# Reviewing antibody swaps against a Treponema HPt domain

A lone histidine sits among the basic, polar and hydrophobic side chains of the largely helical surface examined here. The target is an HPt domain-containing protein from an unclassified Treponema, possibly just one domain of it, and the binder is an antibody Fv. All structures and shifts in binding were computed, and none was checked by experiment.

Target sequence: MTVKEVYEQTNSDYEDAMERLGSEKLISKYLLKFMDLTDYSDMINSIQIKDWDGGFKASHNLKGIALNMSFTELARSGSELCDTMRHGAPKTDISELVSKVSSDYKTIMNILEKYKEEM

Starting antibody: VH: QVQLVQSGAEVKKPGSSVKVSCKASGGSFSKYGIGWVRQAPGQGLEWMGVINPKLDYADYPQRFQGRVTITADESTATAYMELRSLRSDDTAVYYCARPLNRFALLGIYAYWGQGTLVTVSS VL: DIQMTQSPSSLSASVGDRVTITCRASDMDILDLNWYQHKPGEAPKLLIYSAEILQTGVPSRFSGSGSGTDFTLTINNLQPEDFATYYCQQTSFNSLSFGGGTKVEIK

Predicted structure:
Amino acid sequence: MTVKEVYEQTNSDYEDAMERLGSEKLISKYLLKFMDLTDYSDMINSIQIKDWDGGFKASHNLKGIALNMSFTELARSGSELCDTMRHGAPKTDISELVSKVSSDYKTIMNILEKYKEEM
Amino acid sequence: QVQLVQSGAEVKKPGSSVKVSCKASGGSFSKYGIGWVRQAPGQGLEWMGVINPKLDYADYPQRFQGRVTITADESTATAYMELRSLRSDDTAVYYCARPLNRFALLGIYAYWGQGTLVTVSS
Amino acid sequence: DIQMTQSPSSLSASVGDRVTITCRASDMDILDLNWYQHKPGEAPKLLIYSAEILQTGVPSRFSGSGSGTDFTLTINNLQPEDFATYYCQQTSFNSLSFGGGTKVEIK
């Protein structure tokens, strides 16, 4: 599996990532390091215990990472969820937003696991 | 040619705030983040944070959370760094910097402003 | 936070010398490493990015190497204009930090 195929299979913006990061070698290094990040699990755990400051910080980090990697769907869903916790407890039910972020994240992780195995 | 021009030196009293400007020219302002770095006398370089207007993103290291606000005005291609509750150890040269890569949140700072000396004295 | 430790903190050298500066990350999580030159009264200047790539206009006597947590800046045939303070700088997904600097002084 190529770097370009990872972006195709995750509905993400390969050309934007190339413009930002400059080479497939560097993108590949970032893809492998993404798999070791704890921001997703930290976000989920914080929300479960209603630690909205922790949830905001973790989702803000996840948004930034998704933007830097040009993960289009995760950047969008992560931003929406992050905004709901910016000033404390969300004003509305966020369960659908959490499910969307989880789906976007797991899609990326599933493709990255295949990418790593095929190296 | 990319150029970053900063506002002039300032002398401030403890407890006040300072707002340093950084005007970009010779390139697309909104596609690049602007970072801020300071150097206190006898000290190394210290990152203060970043803004990327295109990506609707700003971030700061923990030690500056709550004291620093970085903003941008795209119509004038100008970034601003405001540091509040000034202390004598905030005396430093403050630099703005632009990354090499488009859309970068954190960057390889290829272009630097001339620096702004902020002196905090009682 | 990822801390970057530079060695030595200062060194004395003569024109024509080969000098080596090291930079060590506290954590394997860094994604990239950059080197800057900083002279009094001037802004920092990017020398090397991605550990080994020379910025446009930087003389070939500068070189960078390393991976993982250990990185090296080498200056061959040291010139009078190379007396400065040198900083490494890491990036990760959500952090950026500088090393403490290495001052290169004339012997």
């Amino acid at each position: 599996m190529t770097v370009k195929e990872v972006y195709e299979q995750t509905n993400s913006d390969y050309e934007d990532a190339m413009e930002r990061l400059g080479s497939e070698k560097l993108i590949s290094k970032y893809l492998l390091k993404f798999m070791d990040l704890t921001d997703y699990s930290d976000m989920i755990n914080s929300i479960q215990i209603k630690d909205w400051d922790g949830g905001f910080k973790a989702s803000h980090n996840l948004k930034g990472i998704a933007l830097n990697m040009s993960f289009t769907e995760l950047a969008r869903s992560g931003s929406e969820l992050c905004d709901t916790m910016r000033h404390g407890a969300p004003k509305t039910d966020i369960s659908e937003l959490v499910s969307k972020v989880s789906s976007d994240y797991k899609t990326i992780m599933n493709i990255l696991e295949k990418y790593k195995e095929e190296m | 040619q990319v150029q970053l021009v900063q506002s002039g030196a300032e002398v401030k009293k403890p407890g006040s705030s300072v707002k340093v400007s950084c005007k970009a020219s010779g390139g697309s302002f909104s596609k690049y983040g602007i970072g801020w770095v300071r150097q206190a006398p006898g000290q190394g370089l210290e990152w203060m944070g970043v803004i990327n207007p295109k990506l609707d993103y700003a971030d700061y290291p923990q030690r500056f959370q709550g004291r620093v606000t970085i903003t941008a005005d795209e119509s004038t291609a100008t970034a601003y760094m405001e540091l509040r509750s000034l202390r004598s150890d905030d005396t430093a040269v403050y630099y703005c910097a632009r990354p090499l890569n488009r859309f970068a949140l954190l960057g390889i700072y290829a272009y630097w402003g001339q620096g702004t000396l902020v002196t905090v004295s009682s | 936070d990822i801390q970057m430790t530079q060695s030595p903190s200062s060194l004395s050298a003569s024109v024509g010398d080969r000098v080596t500066i090291t930079c060590r990350a506290s954590d394997m999580d860094i994604l990239d490493l950059n080197w800057y030159q900083h002279k009094p009264g001037e802004a920092p200047k990017l020398l090397i990015y991605s550990a080994e790539i020379l910025q446009t206009g930087v003389p070939s006597r500068f070189s960078g190497s390393g991976s993982g947590t250990d990185f090296t800046l080498t200056i061959n045939n040291l010139q009078p204009e190379d007396f400065a303070t040198y900083y490494c700088q890491q990036t990760s997904f959500n952090s950026l930090s500088f090393g403490g600097g290495t001052k290169v002084e004339i012997k």

Numbering runs sequentially along each chain, not by an antibody scheme. Each step was made on the working design, the best so far, and compared with it. The starting antibody had no reliable pose, so its contacts were unknown.

## Step 1: heavy-chain L55Y, light-chain F93L

The swaps were heavy-chain L to Y at position 55, in CDR-H2, and light-chain F to L at position 93, in CDR-L3. By the model, the variant was less likely to bind and was dropped. Its placement stayed uncertain, so contacts offered no explanation.

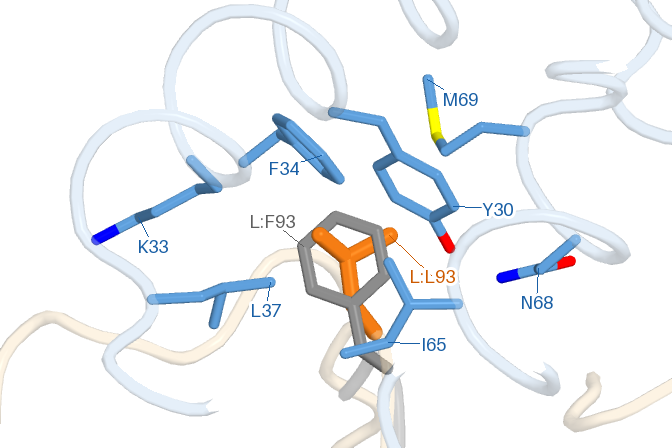
Light-chain F93L with target Y30, F34, I65 and M69, showing the old side chain in gray, the new in orange and the target in blue. Here and below, any dashes link polar atoms that lie close in one sampled model; the discussion ignores those that don't recur across predictions.

## Step 2: heavy-chain Y57Q and L105D, light-chain M28W

Heavy-chain Y to Q at position 57 (CDR-H2) and L to D at position 105 (CDR-H3) came with light-chain M to W at position 28 (CDR-L1). The model judged binding less likely. Again there was no dependable pose to interpret.

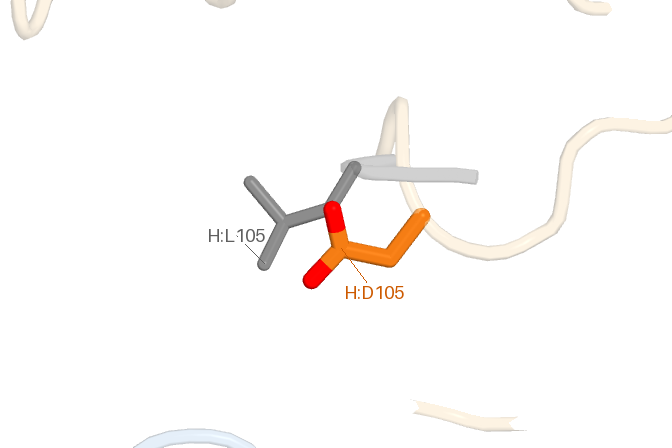
Heavy-chain L105D, with no target residue close enough to draw.

## Step 3: heavy-chain L55Q and Y57M, light-chain D29W

This step combined heavy-chain L to Q at position 55 and Y to M at position 57 with light-chain D to W at position 29, in CDR-L1. The predicted chance of binding fell, and the antibody still could not be placed with confidence.

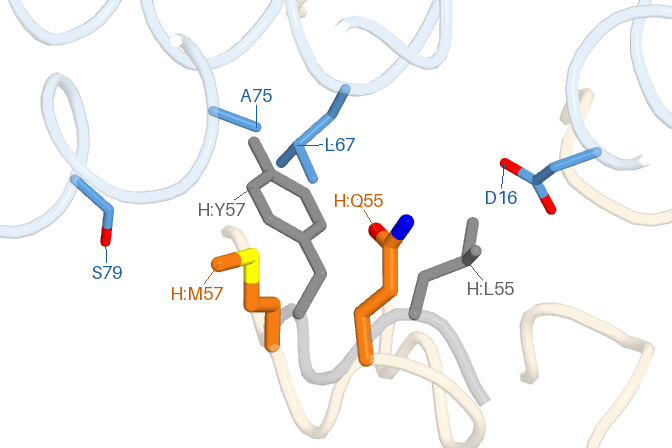
Heavy-chain Y57M and L55Q with target D16, L67, A75 and S79.

## Step 4: heavy-chain Y57R and F103L, light-chain D29Y

Heavy-chain Y to R at position 57 and F to L at position 103 (CDR-H3) accompanied light-chain D to Y at position 29. This variant was less likely to bind, by the model, and gave no trustworthy contacts.

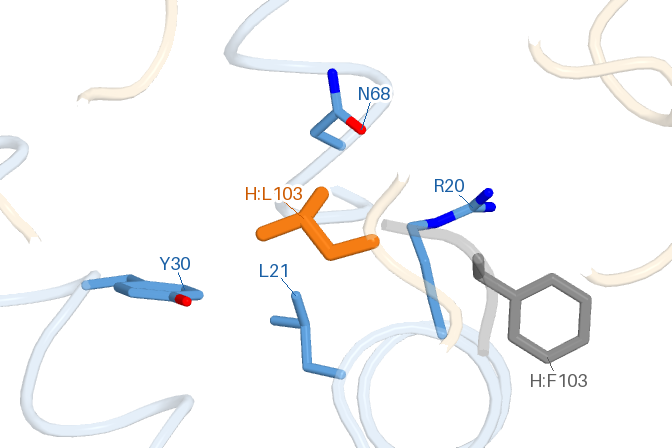
Heavy-chain F103L with target R20, L21, Y30 and N68.

## Step 5: heavy-chain Y57R, light-chain N94D

Heavy-chain Y to R at position 57 was paired with light-chain N to D at position 94, in CDR-L3. Binding became less likely in the model. The pose remained unresolved, and the starting antibody remained the working design.

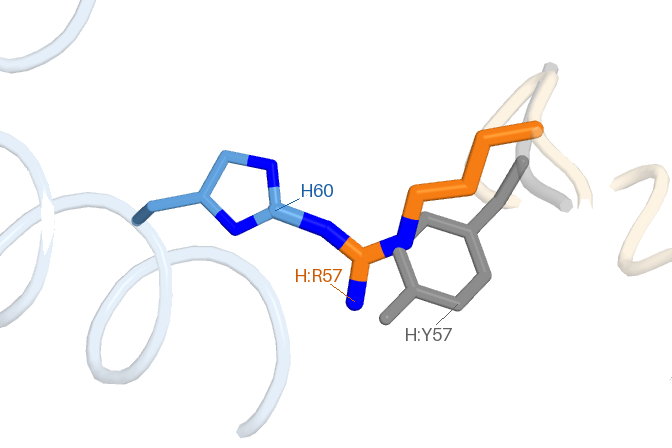
Heavy-chain Y57R with target H60.

## Step 6: heavy-chain F103G

The only swap was heavy-chain F to G at position 103, removing an aromatic ring from CDR-H3. The model found this antibody more likely to bind, and it became the working design.

A credible pose emerged, with a hydrogen bond between the backbones of heavy-chain G103 and target R20. Glycine probably let the loop approach closely or bend as bulkier residues could not. Leucine had produced no such pose in step 4, though other swaps clouded that comparison.

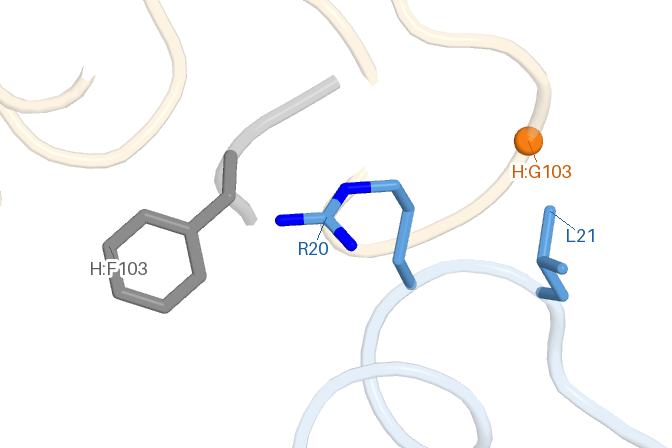
Heavy-chain F103G with target R20 and L21.

## Step 7: heavy-chain R102P, light-chain I53T

Heavy-chain R to P at position 102 replaced a CDR-H3 residue lying against target L21 and G22. Light-chain I to T at position 53 changed a CDR-L2 residue with no consistent target contact. Together they made binding more likely, by the model, and both were kept.

Heavy-chain P102 rested on target E19, while light-chain T53 still made no lasting contact. Heavy-chain N101 now packed against target R20 and hydrogen-bonded to its backbone, and the G103 backbone switched its bond to the R20 side chain. Target N68 lost a hydrogen bond from the heavy-chain L105 backbone and its contact with light-chain F93. Proline may have stiffened the loop in a useful shape, but neither swap was tested alone.

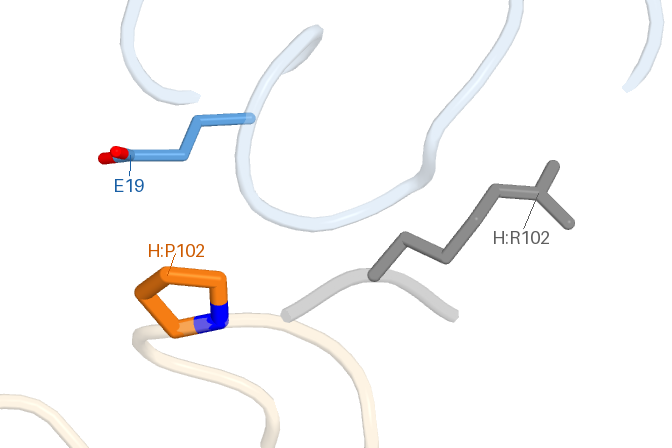
Heavy-chain R102P with target E19.

## Step 8: heavy-chain A58P, light-chain I30N

The swaps were heavy-chain A to P at position 58 (CDR-H2) and light-chain I to N at position 30 (CDR-L1). The old residues hydrogen-bonded through their backbones to target H60 and K29, respectively. Binding was predicted to be far less likely, and the pair was discarded.

No reliable pose survived. Proline lacks an amide hydrogen and restricts the backbone, so it may have disrupted the bond to H60, although the asparagine could also have been responsible.

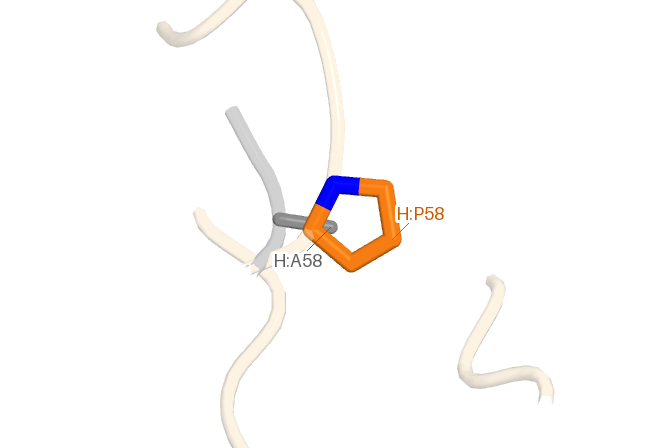
Heavy-chain A58P, with no target residue near enough to show.

## Step 9: heavy-chain Y57N, light-chain I30R and F93S

Heavy-chain Y to N at position 57 replaced a ring lying on target H60, K63, G64 and L67. Light-chain I to R at position 30 altered the residue bonded to target K29. Light-chain F to S at position 93 replaced a ring nestled among target Y30, K33, F34, L37, I65 and M69. By the model, this variant was much less likely to bind.

It could no longer be placed confidently. Small polar residues probably could not cover the surfaces those rings had buried, and arginine brought positive charge near target lysines. The effects could not be separated.

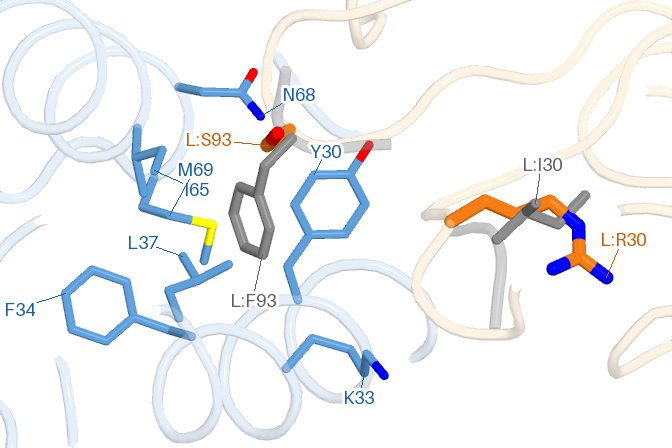
Light-chain F93S and I30R with target Y30, K33, F34, I65 and M69.

## Step 10: heavy-chain P102D

Heavy-chain P to D at position 102 changed only the residue resting on target E19. The modelled likelihood of binding dropped sharply, so proline stayed.

Heavy-chain D102 lay against target R20, with a hydrogen bond between their backbones. Elsewhere, heavy-chain L105 left target L67, light-chain L31 stopped packing on target K29, and light-chain D29 lost its salt bridge to target K33. Losing proline's rigidity, or putting an acid near E19, plausibly shifted the whole antibody.

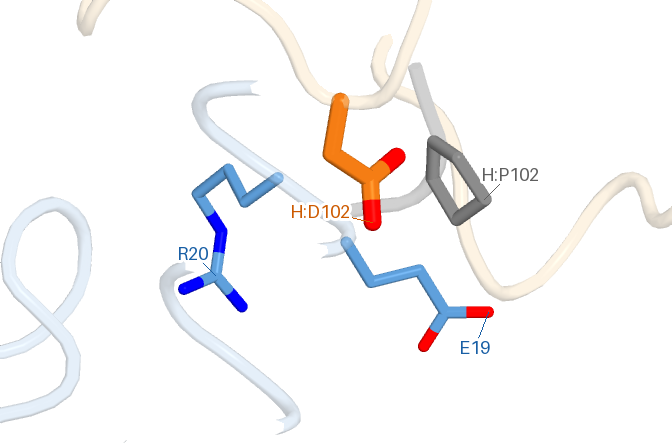
Heavy-chain P102D with target E19 and R20.

## Step 11: heavy-chain A58T, light-chain D29E and D32Q

Heavy-chain A to T at position 58 changed the residue whose backbone bonded to target H60. In CDR-L1, light-chain D to E at position 29 altered the salt-bridge partner of target K33, and D to Q at position 32 replaced a residue grazing target L26. The result was more likely to bind, by the model, and became the working design.

Heavy-chain T58 kept the bond to H60. Light-chain E29 only brushed K33, without the salt bridge, while Q32 settled against L26. A longer, neutral side chain may have suited that leucine better, though the gain belonged to the swaps as a group.

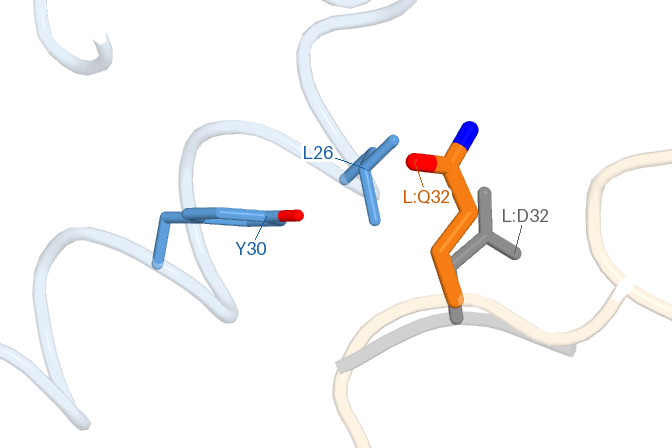
Light-chain D32Q with target L26 and Y30.

## Step 12: heavy-chain L55F and L105I

Heavy-chain L to F at position 55 and L to I at position 105 changed leucines that both touched target L67, with L105 also covering G64 and N68. The model rated the variant less likely to bind, and the leucines stayed.

Heavy-chain F55 kept L67 and reached target R20, while I105 kept L67 and N68 but lost G64. Isoleucine branches nearer the backbone and may have fitted the helix less closely, or the larger ring may have been awkward.

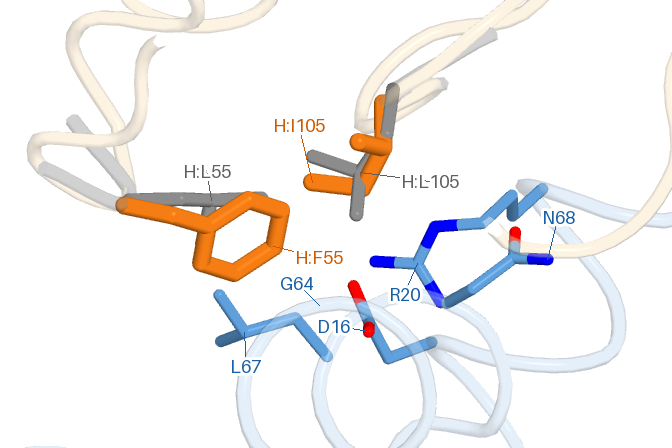
Heavy-chain L105I and L55F with target R20, G64, L67 and N68.

## Step 13: heavy-chain N101Q and A104L

Heavy-chain N to Q at position 101 lengthened the residue that lay on target R20 and bonded to its backbone. Heavy-chain A to L at position 104 enlarged one that only skimmed R20. Binding came out less likely in the prediction, and neither swap was kept.

Heavy-chain Q101 had no stable target contact, although L104 reached target N68 and the light-chain M28 backbone gained a bond to target K33. Glutamine's extra carbon probably misplaced the amide, or the leucine displaced the loop.

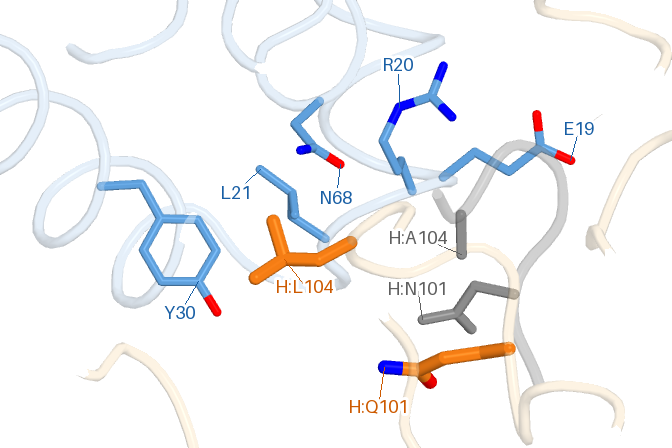
Heavy-chain N101Q and A104L with target E19, R20, L21 and N68.

## Step 14: heavy-chain Y57R, light-chain F93G

Heavy-chain Y to R at position 57 removed the ring over target H60, G64 and L67. Light-chain F to G at position 93 removed the ring from the hydrophobic patch around target F34, I65 and M69. This antibody was far less likely to bind, by the model, and was set aside.

The pose became unreliable, as in step 9. Both steps removed the same rings, suggesting that at least one anchored the complex.

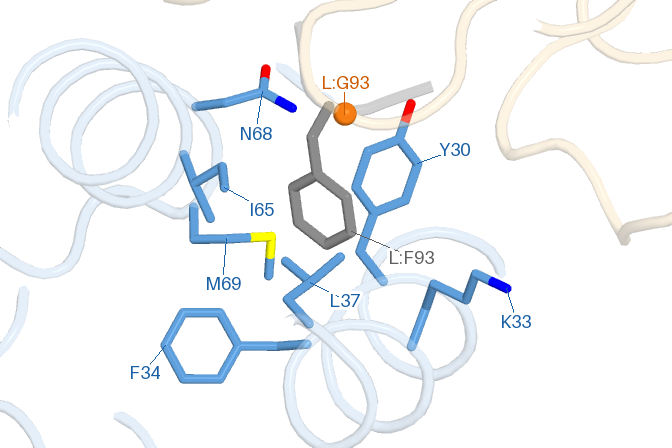
Light-chain F93G with target Y30, F34, L37, I65 and M69.

## Step 15: light-chain I30K and L31Q

Light-chain I to K at position 30 replaced a residue now only grazing target K29. Light-chain L to Q at position 31 replaced one that lay across target K29, Y30 and K33, with a backbone bond to K29. The model made binding less likely, leaving the working design unchanged.

Light-chain K30 packed on K29 and bonded to it through its backbone, but Q31 merely brushed K29 and K33. Light-chain F93 gained a backbone bond to target N68 while losing F34 and M69. The new polar contacts apparently did not repay the lost hydrophobic packing.

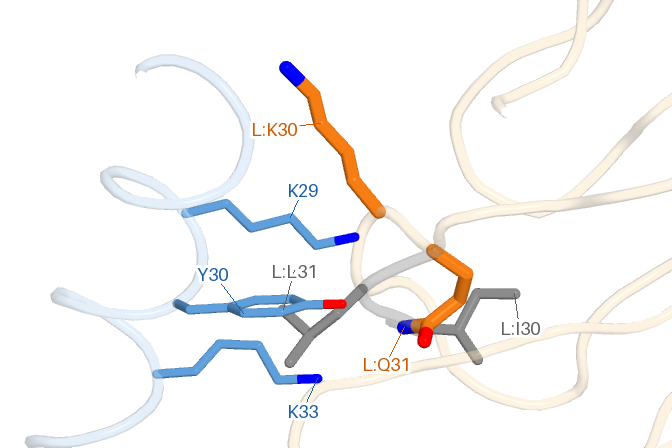
Light-chain L31Q and I30K with target K29, Y30 and K33.

## The resulting antibody

The best design came from step 11. It carried heavy-chain T58, P102 and G103 and light-chain E29, Q32 and T53. By the model it was far more likely to bind than the start, although its interface was predicted with only moderate confidence.

Final antibody: VH: QVQLVQSGAEVKKPGSSVKVSCKASGGSFSKYGIGWVRQAPGQGLEWMGVINPKLDYTDYPQRFQGRVTITADESTATAYMELRSLRSDDTAVYYCARPLNPGALLGIYAYWGQGTLVTVSS VL: DIQMTQSPSSLSASVGDRVTITCRASDMEILQLNWYQHKPGEAPKLLIYSAETLQTGVPSRFSGSGSGTDFTLTINNLQPEDFATYYCQQTSFNSLSFGGGTKVEIK

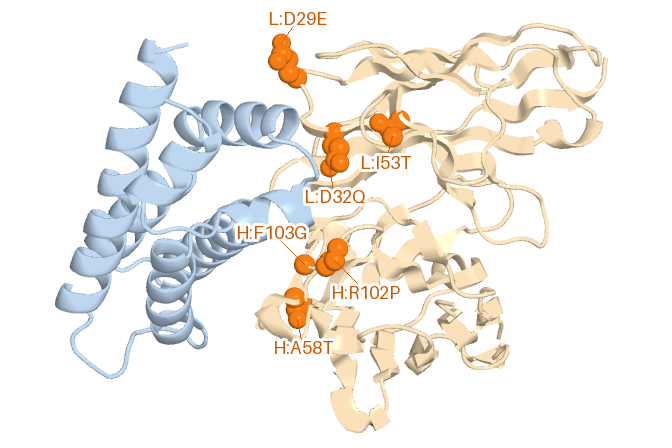
The final complex, with the target in pale blue, the antibody in pale orange and side chains that differ from the start as orange spheres.

## What this target wants

The predictions favored a compact CDR-H3 beside target E19 and R20, with a short amide at heavy-chain position 101, proline at 102 and glycine at 103. The last two had the clearest support, from single swaps.

Along the target helix running from H60 to N68, they favored an aromatic heavy-chain Y57, leucines at 55 and 105, and backbone hydrogen bonds from D56 to target K63 and from T58 to target H60, which heavy-chain D59 also touched. On the light chain, they favored aromatic F93 in the hydrophobic patch, nonpolar L31 across target K29, Y30 and K33, and neutral Q32 against target L26. These preferences were less certain, because they rested on contacts and combined swaps.

The predictions argued against bulk at heavy-chain position 103 and an acid at 102. More tentatively, they disfavored proline at heavy-chain 58, a longer amide at 101, polar replacement of light-chain L31, and removing both aromatic rings. A new contact was a poor trade when the existing packing loosened with it.